# An antibody Fv against a Pelagicoccus N-acetyltransferase

The target was an N-acetyltransferase from Pelagicoccus, possibly a single domain of the protein. Its site combined a stretch of strand and loop bearing acidic side chains, a helical face, and a proline-rich loop. No binding was measured for this account, and every structure and outcome is a prediction.

Target sequence: MNNSPVPVLHDAAACKFYTDDGAYLLYSRESDILRIEHVFVPDHLRGQSLAAHLVKQAVAYSDSIGTKVRPICSYAKAFLERSPELHKSIVAPSPPGTPQSDFAGQT

Starting Fv: VH: EVKLEESGGGLVQPGGSLKLSCAASGFTISSYEMSWVRQTPDKRLELVAATSSSGDYTYYPDSVKGRFTISRDRAKNTLYLQMSSLKSEDTAMYYCTRVKSRTEPWFAYWGQGTLVTVSA VL: DIVMTQSQKFMSTSVGDRVTVTCKASQNVLILLAWYQQKPGQSPKGLIYSADKRASGVPDRFIGSGSGTDFTLTISNVQSGDLAEYFCQQYWDYPLTFGAGTKLELK

Structure prediction before any mutation:
């Protein structure tokens, strides 16, 4: 019996990939860049490669819409560093550091 | 044609201040990530300030954090580097740089540089 | 910080030779590596981006290679105008960092 992966669903309006059991990836889009902002996996689901599946789905979606992926979240960054088959889909992060504003007036 | 022209360098004593300018033409300055890169007398290159296209995020290495400030004047299409509490190790040629594009953030465009000398 | 090491500070060559400049990253930088050329009295100029792609106007004799941590710039059929200093630079993670440079000189 194969261990079927938990299905990864995509809510494009919410910019979210998710599973029914509560794991999810949040992204945002800036023109030709898809930013992987956050990946969450509930503790009891850790060790099942769910985070990797979420990131792979986000990269596949990014390729399908002609964008490149910018990994903002630390898990996505580390996963993509060790995934050479995905390197052509990746762009460098924006300058990190202190935002000049956290909210309001940003586009 | 993309052009970057730095100015404002000069001789300053330790503890002093300088404001560098980078007049940009051939593109809208707020559309790209921009940076200041310095080259010390031993030829080593160091990023000393970067700003995202929107200006929402900036970067400074620890060596200059709290002393240097990158900013833009969109009306003048000009990038600035405000430097304060200058030290002798800040002596360098300061280059204004622009990335190639959003997806290719290597330094495709460099100005000719402006020299800052910090000497007692 | 990601340290970029160019182990050769100087390399002697003759017009017509083939030379290879090396660059090693202290961490995986994927393919997000650029090479710059700096001639005396001039600002740096982009030669190679994404490890192996030539910037606009760069002759075919400049060949970038590598991924991960080990990168090379090969200059075939060296011309007198190629006698310059060459810097690698990673743009995977902040702070963006440069190698210390390799100066190509006539022998």
């Amino acid at each position: 019996m194969n261990n079927s992966p938990v299905p990864v669903l995509h809510d494009a309006a919410a910019c979210k990939f998710y599973t029914d059991d509560g794991a999810y990836l949040l992204y945002s889009r800036e023109s030709d860049i898809l930013r992987i902002e956050h990946v969450f996996v509930p503790d009891h689901l850790r060790g099942q490669s769910l985070a990797a599946h979420l990131v792979k789905q986000a990269v596949a979606y990014s390729d399908s819409i002609g964008t490149k992926v910018r990994p903002i979240c630390s898990y996505a960054k580390a996963f993509l560093e060790r995934s050479p088959e995905l390197h052509k889909s990746i762009v460098a992060p924006s300058p990190p550091g202190t935002p000049q504003s956290d909210f309001a007036g940003q586009t | 044609e993309v052009k970057l022209e730095e100015s404002g360098g000069g001789l300053v004593q330790p503890g002093g201040s300088l404001k560098l300018s980078c007049a940009a033409s051939g593109f809208t300055i707020s559309s790209y990530e921009m940076s200041w890169v310095r080259q010390t007398p031993d030829k080593r290159l160091e990023l000393v300030a970067a700003t995202s296209s929107s200006g929402d995020y900036t970067y400074y290495p620890d060596s200059v954090k709290g002393r240097f400030t990158i900013s833009r004047d969109r009306a003048k299409n000009t990038l600035y580097l405000q430097m304060s509490s200058l030290k002798s190790e800040d002596t360098a040629m300061y280059y204004c740089t622009r990335v190639k594009s959003r997806t290719e953030p290597w330094f495709a465009y460099w100005g000719q540089g402006t020299l800052v000398t910090v000497s007692a | 910080d990601i340290v970029m090491t160019q182990s050769q500070k100087f390399m002697s060559t003759s017009v017509g030779d083939r030379v290879t400049v090396t660059c090693k990253a202290s961490q995986n930088v994927l393919i997000l590596l650029a090479w710059y050329q700096q001639k005396p009295g001039q600002s740096p100029k982009g030669l190679i981006y994404s490890a192996d792609k030539r910037a606009s106007g760069v002759p075919d004799r400049f060949i970038g290679s590598g991924s991960g941590t080990d990168f090379t710039l090969t200059i075939s059929n060296v011309q007198s105008g190629d006698l310059a200093e060459y810097f690698c630079q990673q743009y995977w993670d902040y702070p963006l960092t440069f190698g210390a440079g390799t100066k190509l000189e006539l022998k």

Binder residues carry H: for the heavy chain or L: for the light chain, and target residues have no prefix. Numbering is sequential along each chain and follows no antibody scheme.

In the starting model, CDR-H3 lay against E30 and I33, while light-chain loops met the helical residues K77, E81 and H87. Both chains shared the loop from I90 to P99. Each variant was built on the running best and compared with it.

## The proline-rich loop and the heavy chain

H:Y57->S + H:T58->A, in CDR-H2, gave a higher predicted affinity and became the running best. The tyrosine had rested on P99, whereas the serine hydrogen-bonded to the backbone of P95. Position 58 only grazed P96 to T98 with either side chain. Smaller residues may have let CDR-H2 approach the loop's exposed backbone, although neither mutation was tested alone.

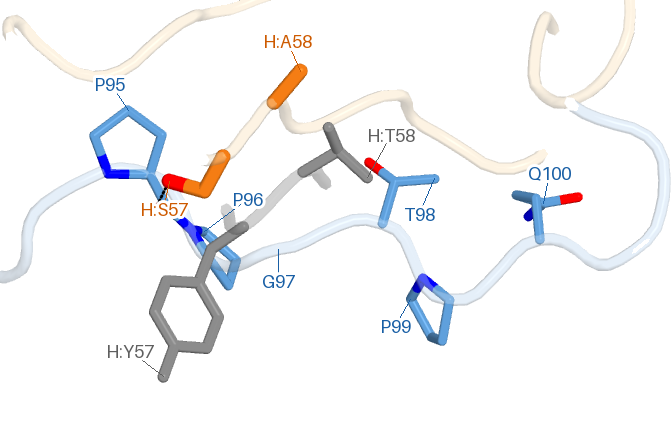
H:Y57->S + H:T58->A beside P95 to Q100, with old side chains in gray, new ones in orange and target residues in blue. Dashes in these pictures mark polar contacts in a single prediction; only those that persist from model to model count as bonds in the text.

With H:T103->S + L:I31->S, predicted affinity was lower. H:T103 in CDR-H3 had lain against D32 and K68, and L:I31 in CDR-L1 against H87 and K88. The variant had no reliable pose from which to read new contacts. Both mutations removed nonpolar surface, a plausible cost.

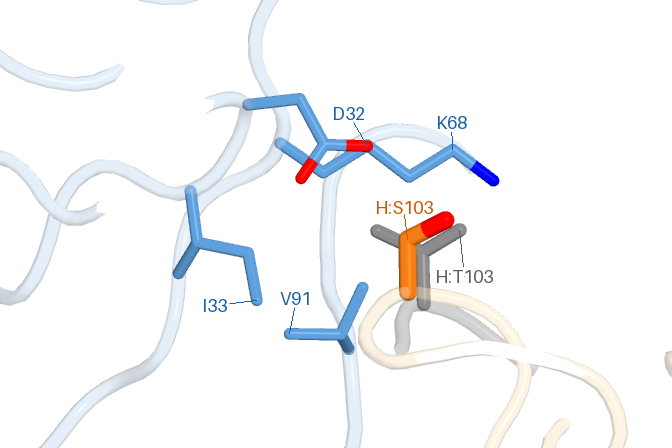
H:T103->S with target residues D32, I33, K68 and V91.

H:E33->Y + H:S52->I was predicted to destabilize the complex. In CDR-H1, the glutamate had packed against P95, but the tyrosine found no lasting contact. In CDR-H2, the isoleucine reached P95, which the serine had only brushed. The binder also shifted, and H:A50 and H:S57 lost their contacts with that proline. Adding bulk at both positions may have crowded it.

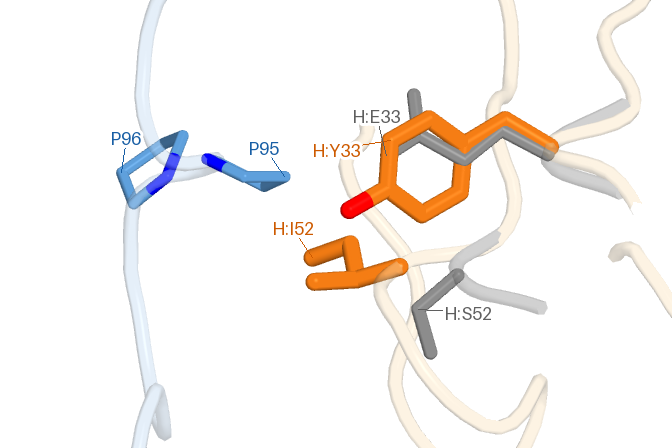
H:E33->Y + H:S52->I near P95 and P96, with the old binder overlaid on the new pose.

## The acidic patch and its neighbors

The variant H:A58->I + H:R102->F ranked far lower. H:R102 in CDR-H3 had formed a salt bridge with D32 and leaned on I33, while H:A58 had skimmed the proline-rich loop. No dependable pose emerged. Phenylalanine offers an acidic patch neither charge nor a hydrogen bond, though the bulkier residue at 58 could also have contributed.

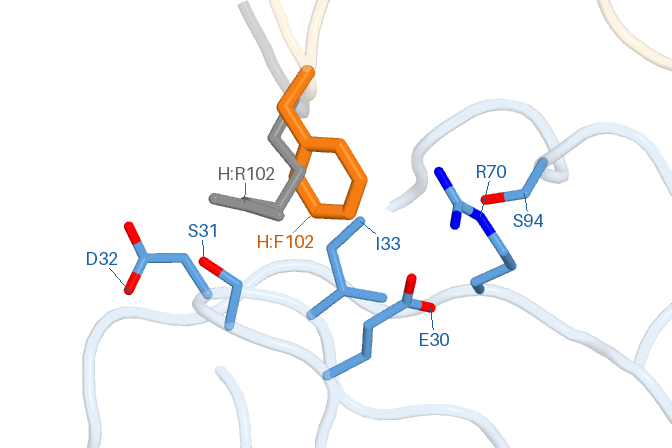
H:R102->F with E30 to I33, R70 and S94.

H:R102->H left predicted affinity essentially unchanged, and the running best kept its arginine. Histidine replaced the salt bridge with a hydrogen bond to D32 and lay against both D32 and I33. Elsewhere, H:E33 gained a hydrogen bond to S94. A polar contact to D32 apparently could stand in for the full ion pair.

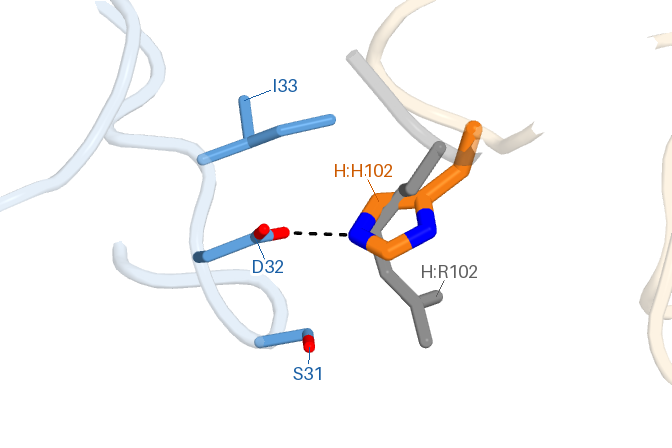
H:R102->H next to S31, D32 and I33.

Predicted affinity was much lower for H:R102->K + L:Y94->L, which could not be placed with confidence. Lysine kept the positive charge but lacked the flat, hydrogen-bonding group that arginine had presented to D32. Leucine removed the CDR-L3 ring that had covered S94, P95 and P96. This pair alone could not show which change mattered more.

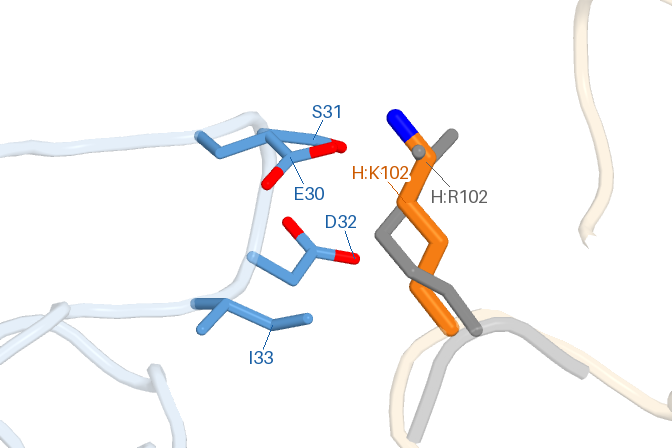
H:R102->K alongside E30 to I33.

## The light chain along the loop and helices

H:A50->L + L:Y94->M ranked lower. Both original residues had touched P95, the alanine from CDR-H2 and the tyrosine from CDR-L3. The new pose was too uncertain to interpret. Leucine may have been too large beside the proline, and flexible methionine may have been a poor substitute for a ring.

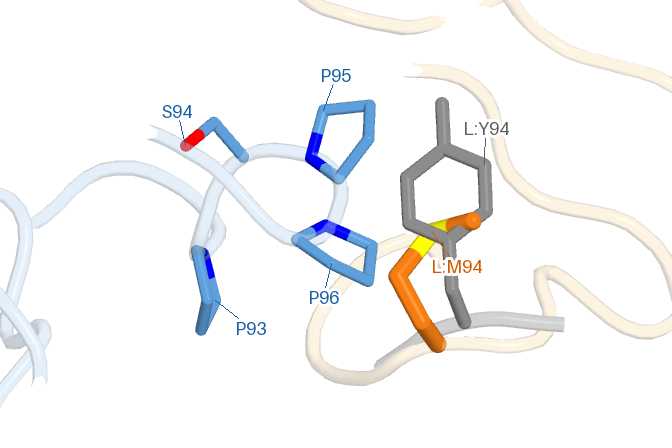
L:Y94->M by P93 to P96.

L:N28->Y + L:K53->S was predicted to destabilize the complex, and its pose was unresolved. L:N28 in CDR-L1 had hydrogen-bonded to the backbone of E81, while L:K53 in CDR-L2 had sat near the like-charged K88. Any relief from that repulsion was seemingly outweighed, perhaps because tyrosine could not reproduce the short amide's bond.

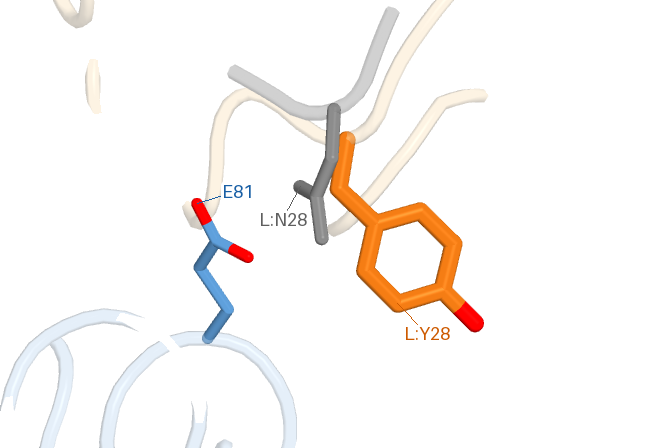
L:N28->Y near E81.

The single CDR-L1 mutation L:L30->A gave a lower predicted affinity. Leucine had spanned E81, H87 and I90, but alanine reached only H87. L:W92 also lost its hydrogen bond to E81, although L:N28 now packed against that residue. A lone methyl group was probably too little to fill the space against the helices.

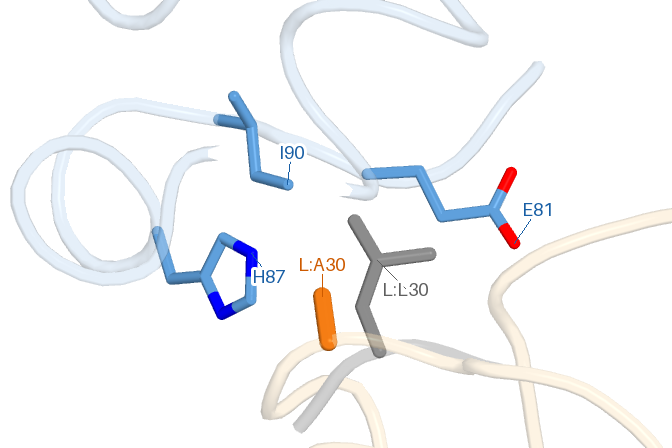
L:L30->A facing E81, H87 and I90.

L:L32->Y + L:Y91->W ranked much lower. L:L32 in CDR-L1 had rested on A92, which L:Y91 in CDR-L3 had touched lightly. No trustworthy pose was found. Enlarging both neighbors may have overfilled the space around A92, or the new hydroxyl at 32 may have lacked a partner.

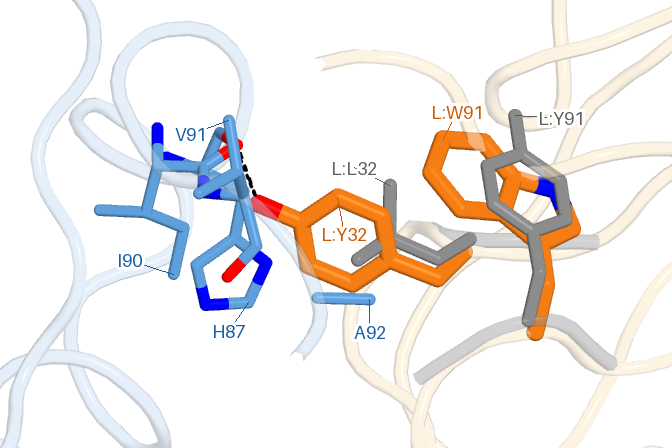
L:L32->Y + L:Y91->W with H87, I90, V91 and A92.

For L:Y94->L on its own, predicted affinity was lower. Of the tyrosine's contacts with S94, P95 and P96, leucine kept only the one with P96. The pose shifted, taking H:A50 from P95 to P96 and the H:S57 hydrogen bond from P95 to G97. Aromatic rings pack well on prolines, and this one probably held the loop in register. The larger drop in the earlier pair suggested that H:R102->K had carried a cost of its own.

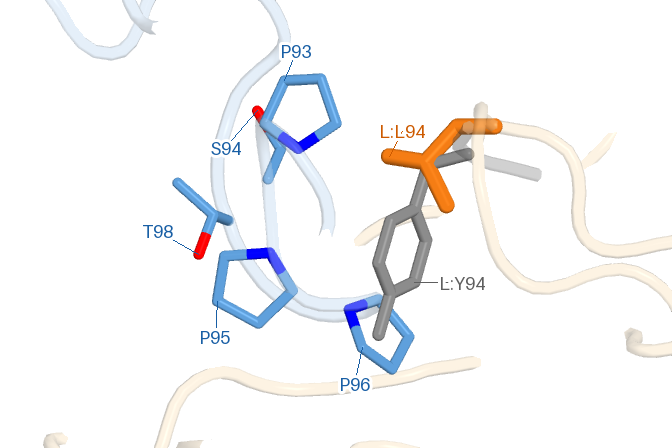
L:Y94->L beside P93 to P96 and T98.

L:I31->Q + L:W92->R ranked lower and yielded no convincing pose. L:W92 in CDR-L3 had covered K77, E81 and I90 and hydrogen-bonded to E81, while L:I31 had rested on H87 and K88. Arginine could in principle pair with E81, but it would also bring positive charge near K77. Losing nonpolar packing at both positions was another possible cause.

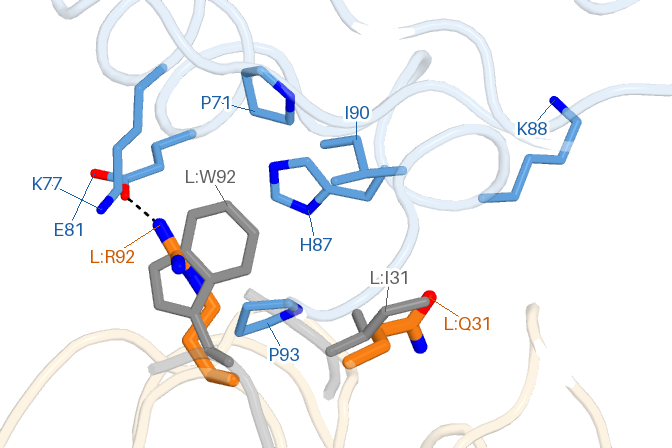
L:I31->Q + L:W92->R among K77, E81, H87, K88 and I90.

## The acidic patch and the hydrophobic stretch

H:R102->Y was predicted to destabilize the complex. The tyrosine hydrogen-bonded to E30 and lay against E30, S31 and I33, but the link to D32 was gone. Since histidine had kept that link and held its rank, a polar contact to D32 seemed to matter more than added packing.

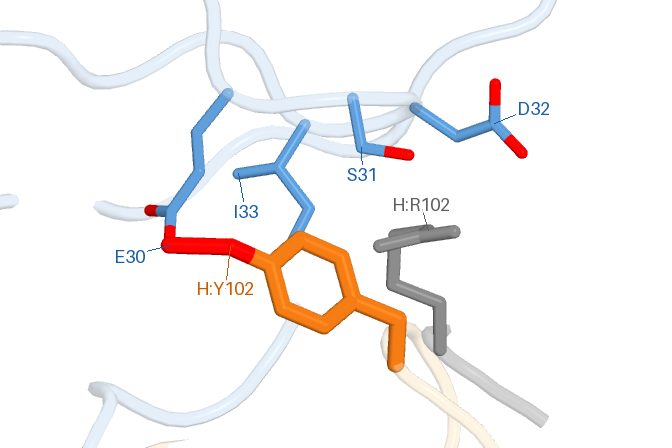
H:R102->Y against E30 to I33.

With H:S52->I + L:L32->F, predicted affinity was much higher, and the pair entered the running best. Phenylalanine extended the leucine's contact with A92 across I90, V91 and A92, a hydrophobic stretch suited to a nonpolar ring. Isoleucine again turned a glancing contact with P95 into packing.

H:E33 gained a hydrogen bond to S94, and H:R102 bonded to S31 and, through its backbone, to R70. Meanwhile, H:S57 lost its bond to P95 and L:L30 left I90. Neither mutation was isolated, but the result suggested that the earlier losses had not come simply from isoleucine at H:52 or a ring at L:32.

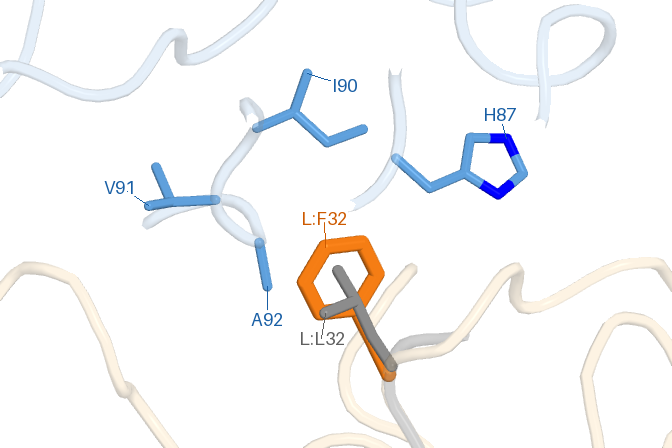
L:L32->F with H87, I90, V91 and A92.

## The helical face and the flanks of the loop

L:L30->T ranked higher and was carried forward. Threonine touched E81 and H87, just as leucine had by this stage. Nearby, L:N28 packed against E81, and L:W92 gained a backbone hydrogen bond to K77 while losing its bond to E81 and its contacts with A92 and P93. Farther off, H:R72 met F103. These exchanges did not clearly explain the gain, but a compact, partly polar side chain may have suited the helices while filling more space than alanine.

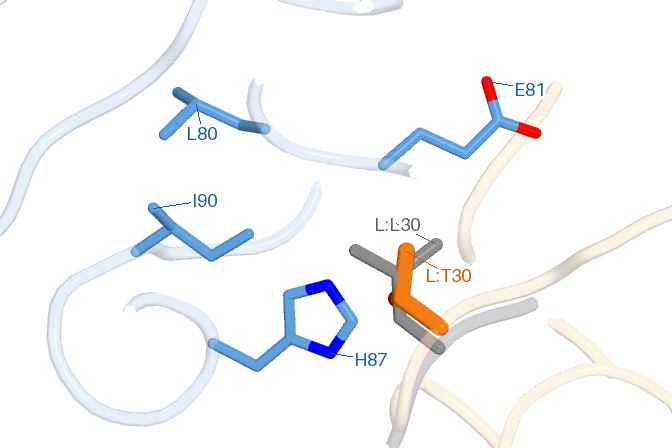
L:L30->T near L80, E81, H87 and I90.

L:F32->M + L:D93->A lowered predicted affinity. Methionine still reached I90, V91 and A92, but alanine in CDR-L3 hardly touched K77, with which the aspartate had formed a salt bridge. The missing ion pair was the most visible explanation, although exchanging a rigid ring for a flexible chain may also have cost something.

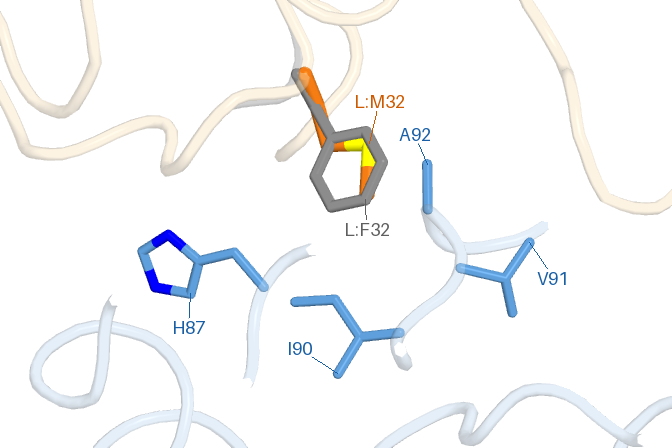
L:F32->M over I90, V91 and A92, with H87 nearby.

L:K53->N ranked about level with the running best and was not kept. The lysine no longer had a persistent target contact, and asparagine only brushed K88. Removing the charge near K88 thus appeared to offer little in this design.

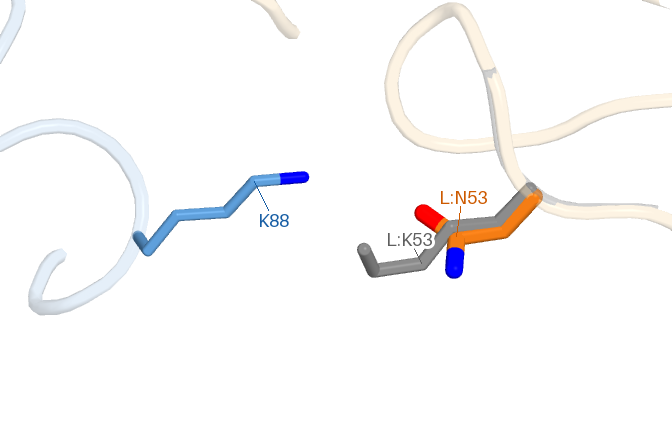
L:K53->N near K88.

Predicted affinity was lower with H:E33->S. The glutamate had hydrogen-bonded to S94 and packed against S94 and P95, whereas serine made only a faint contact with P95. Although polar, it was probably too short to reach S94.

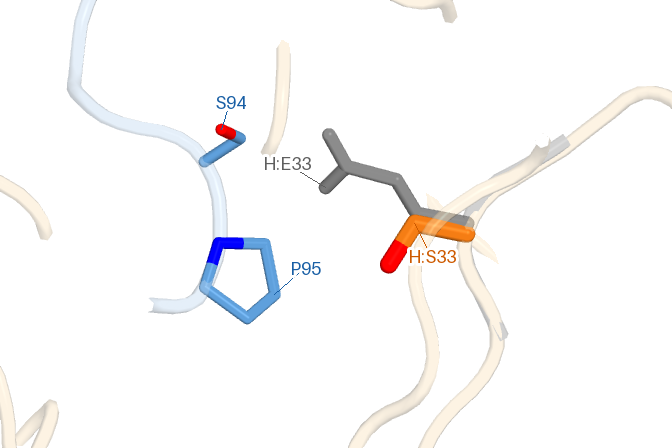
H:E33->S beside S94 and P95.

## The assembled interface

The best design overall carried H:S52->I + H:Y57->S + H:T58->A + L:L30->T + L:L32->F. It ranked far higher than the starting Fv, and its interface was predicted with confidence.

Final Fv: VH: EVKLEESGGGLVQPGGSLKLSCAASGFTISSYEMSWVRQTPDKRLELVAATISSGDSAYYPDSVKGRFTISRDRAKNTLYLQMSSLKSEDTAMYYCTRVKSRTEPWFAYWGQGTLVTVSA VL: DIVMTQSQKFMSTSVGDRVTVTCKASQNVTIFLAWYQQKPGQSPKGLIYSADKRASGVPDRFIGSGSGTDFTLTISNVQSGDLAEYFCQQYWDYPLTFGAGTKLELK

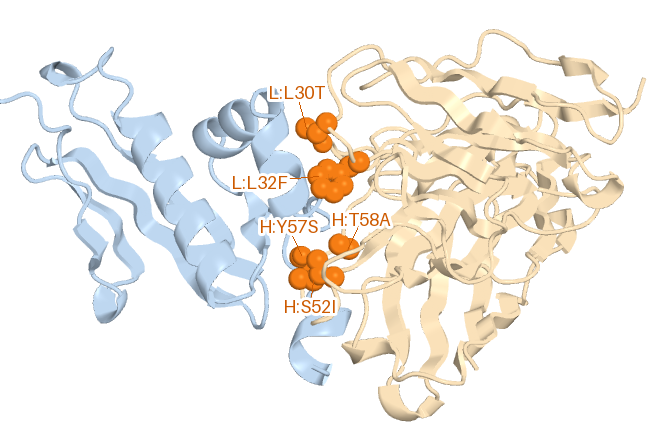
The whole final complex, with the target in pale blue, the binder in pale orange and side chains that differ from the start as orange spheres.

In this model, the heavy chain also engaged the target's C-terminal tail. H:D56 and H:A58 made backbone hydrogen bonds with Q100 and T98, respectively. Framework residues H:Y60, H:I70, H:R72 and H:R74 met Q100, F103 and Q106, though none of these binder positions was mutated.

## What the site asks of a binder

Along the proline-rich loop, the predictions favored an aromatic ring at L:94 and a long polar side chain, glutamate, at H:33 to reach S94. They also favored small residues at H:57 and H:58, and isoleucine at H:52 on P95 together with phenylalanine at L:32 over I90 to A92. Both of those preferences rested on paired mutations.

At the acidic patch, the predictions favored arginine or histidine at H:102, each able to bond with D32. On the helical face, threonine at L:30 ranked above leucine, and leucine above alanine. Paired variants gave weaker support for keeping L:N28 and L:W92 at E81, L:I31 at H87, L:D93 opposite K77, and H:T103 beside I33 and V91.

The changes to avoid, by these predictions, were shortening H:E33, removing the ring at L:94, cutting L:30 back to alanine, and giving up the polar contact to D32. Enlarging two residues that face the same target residue also fared poorly, around both P95 and A92.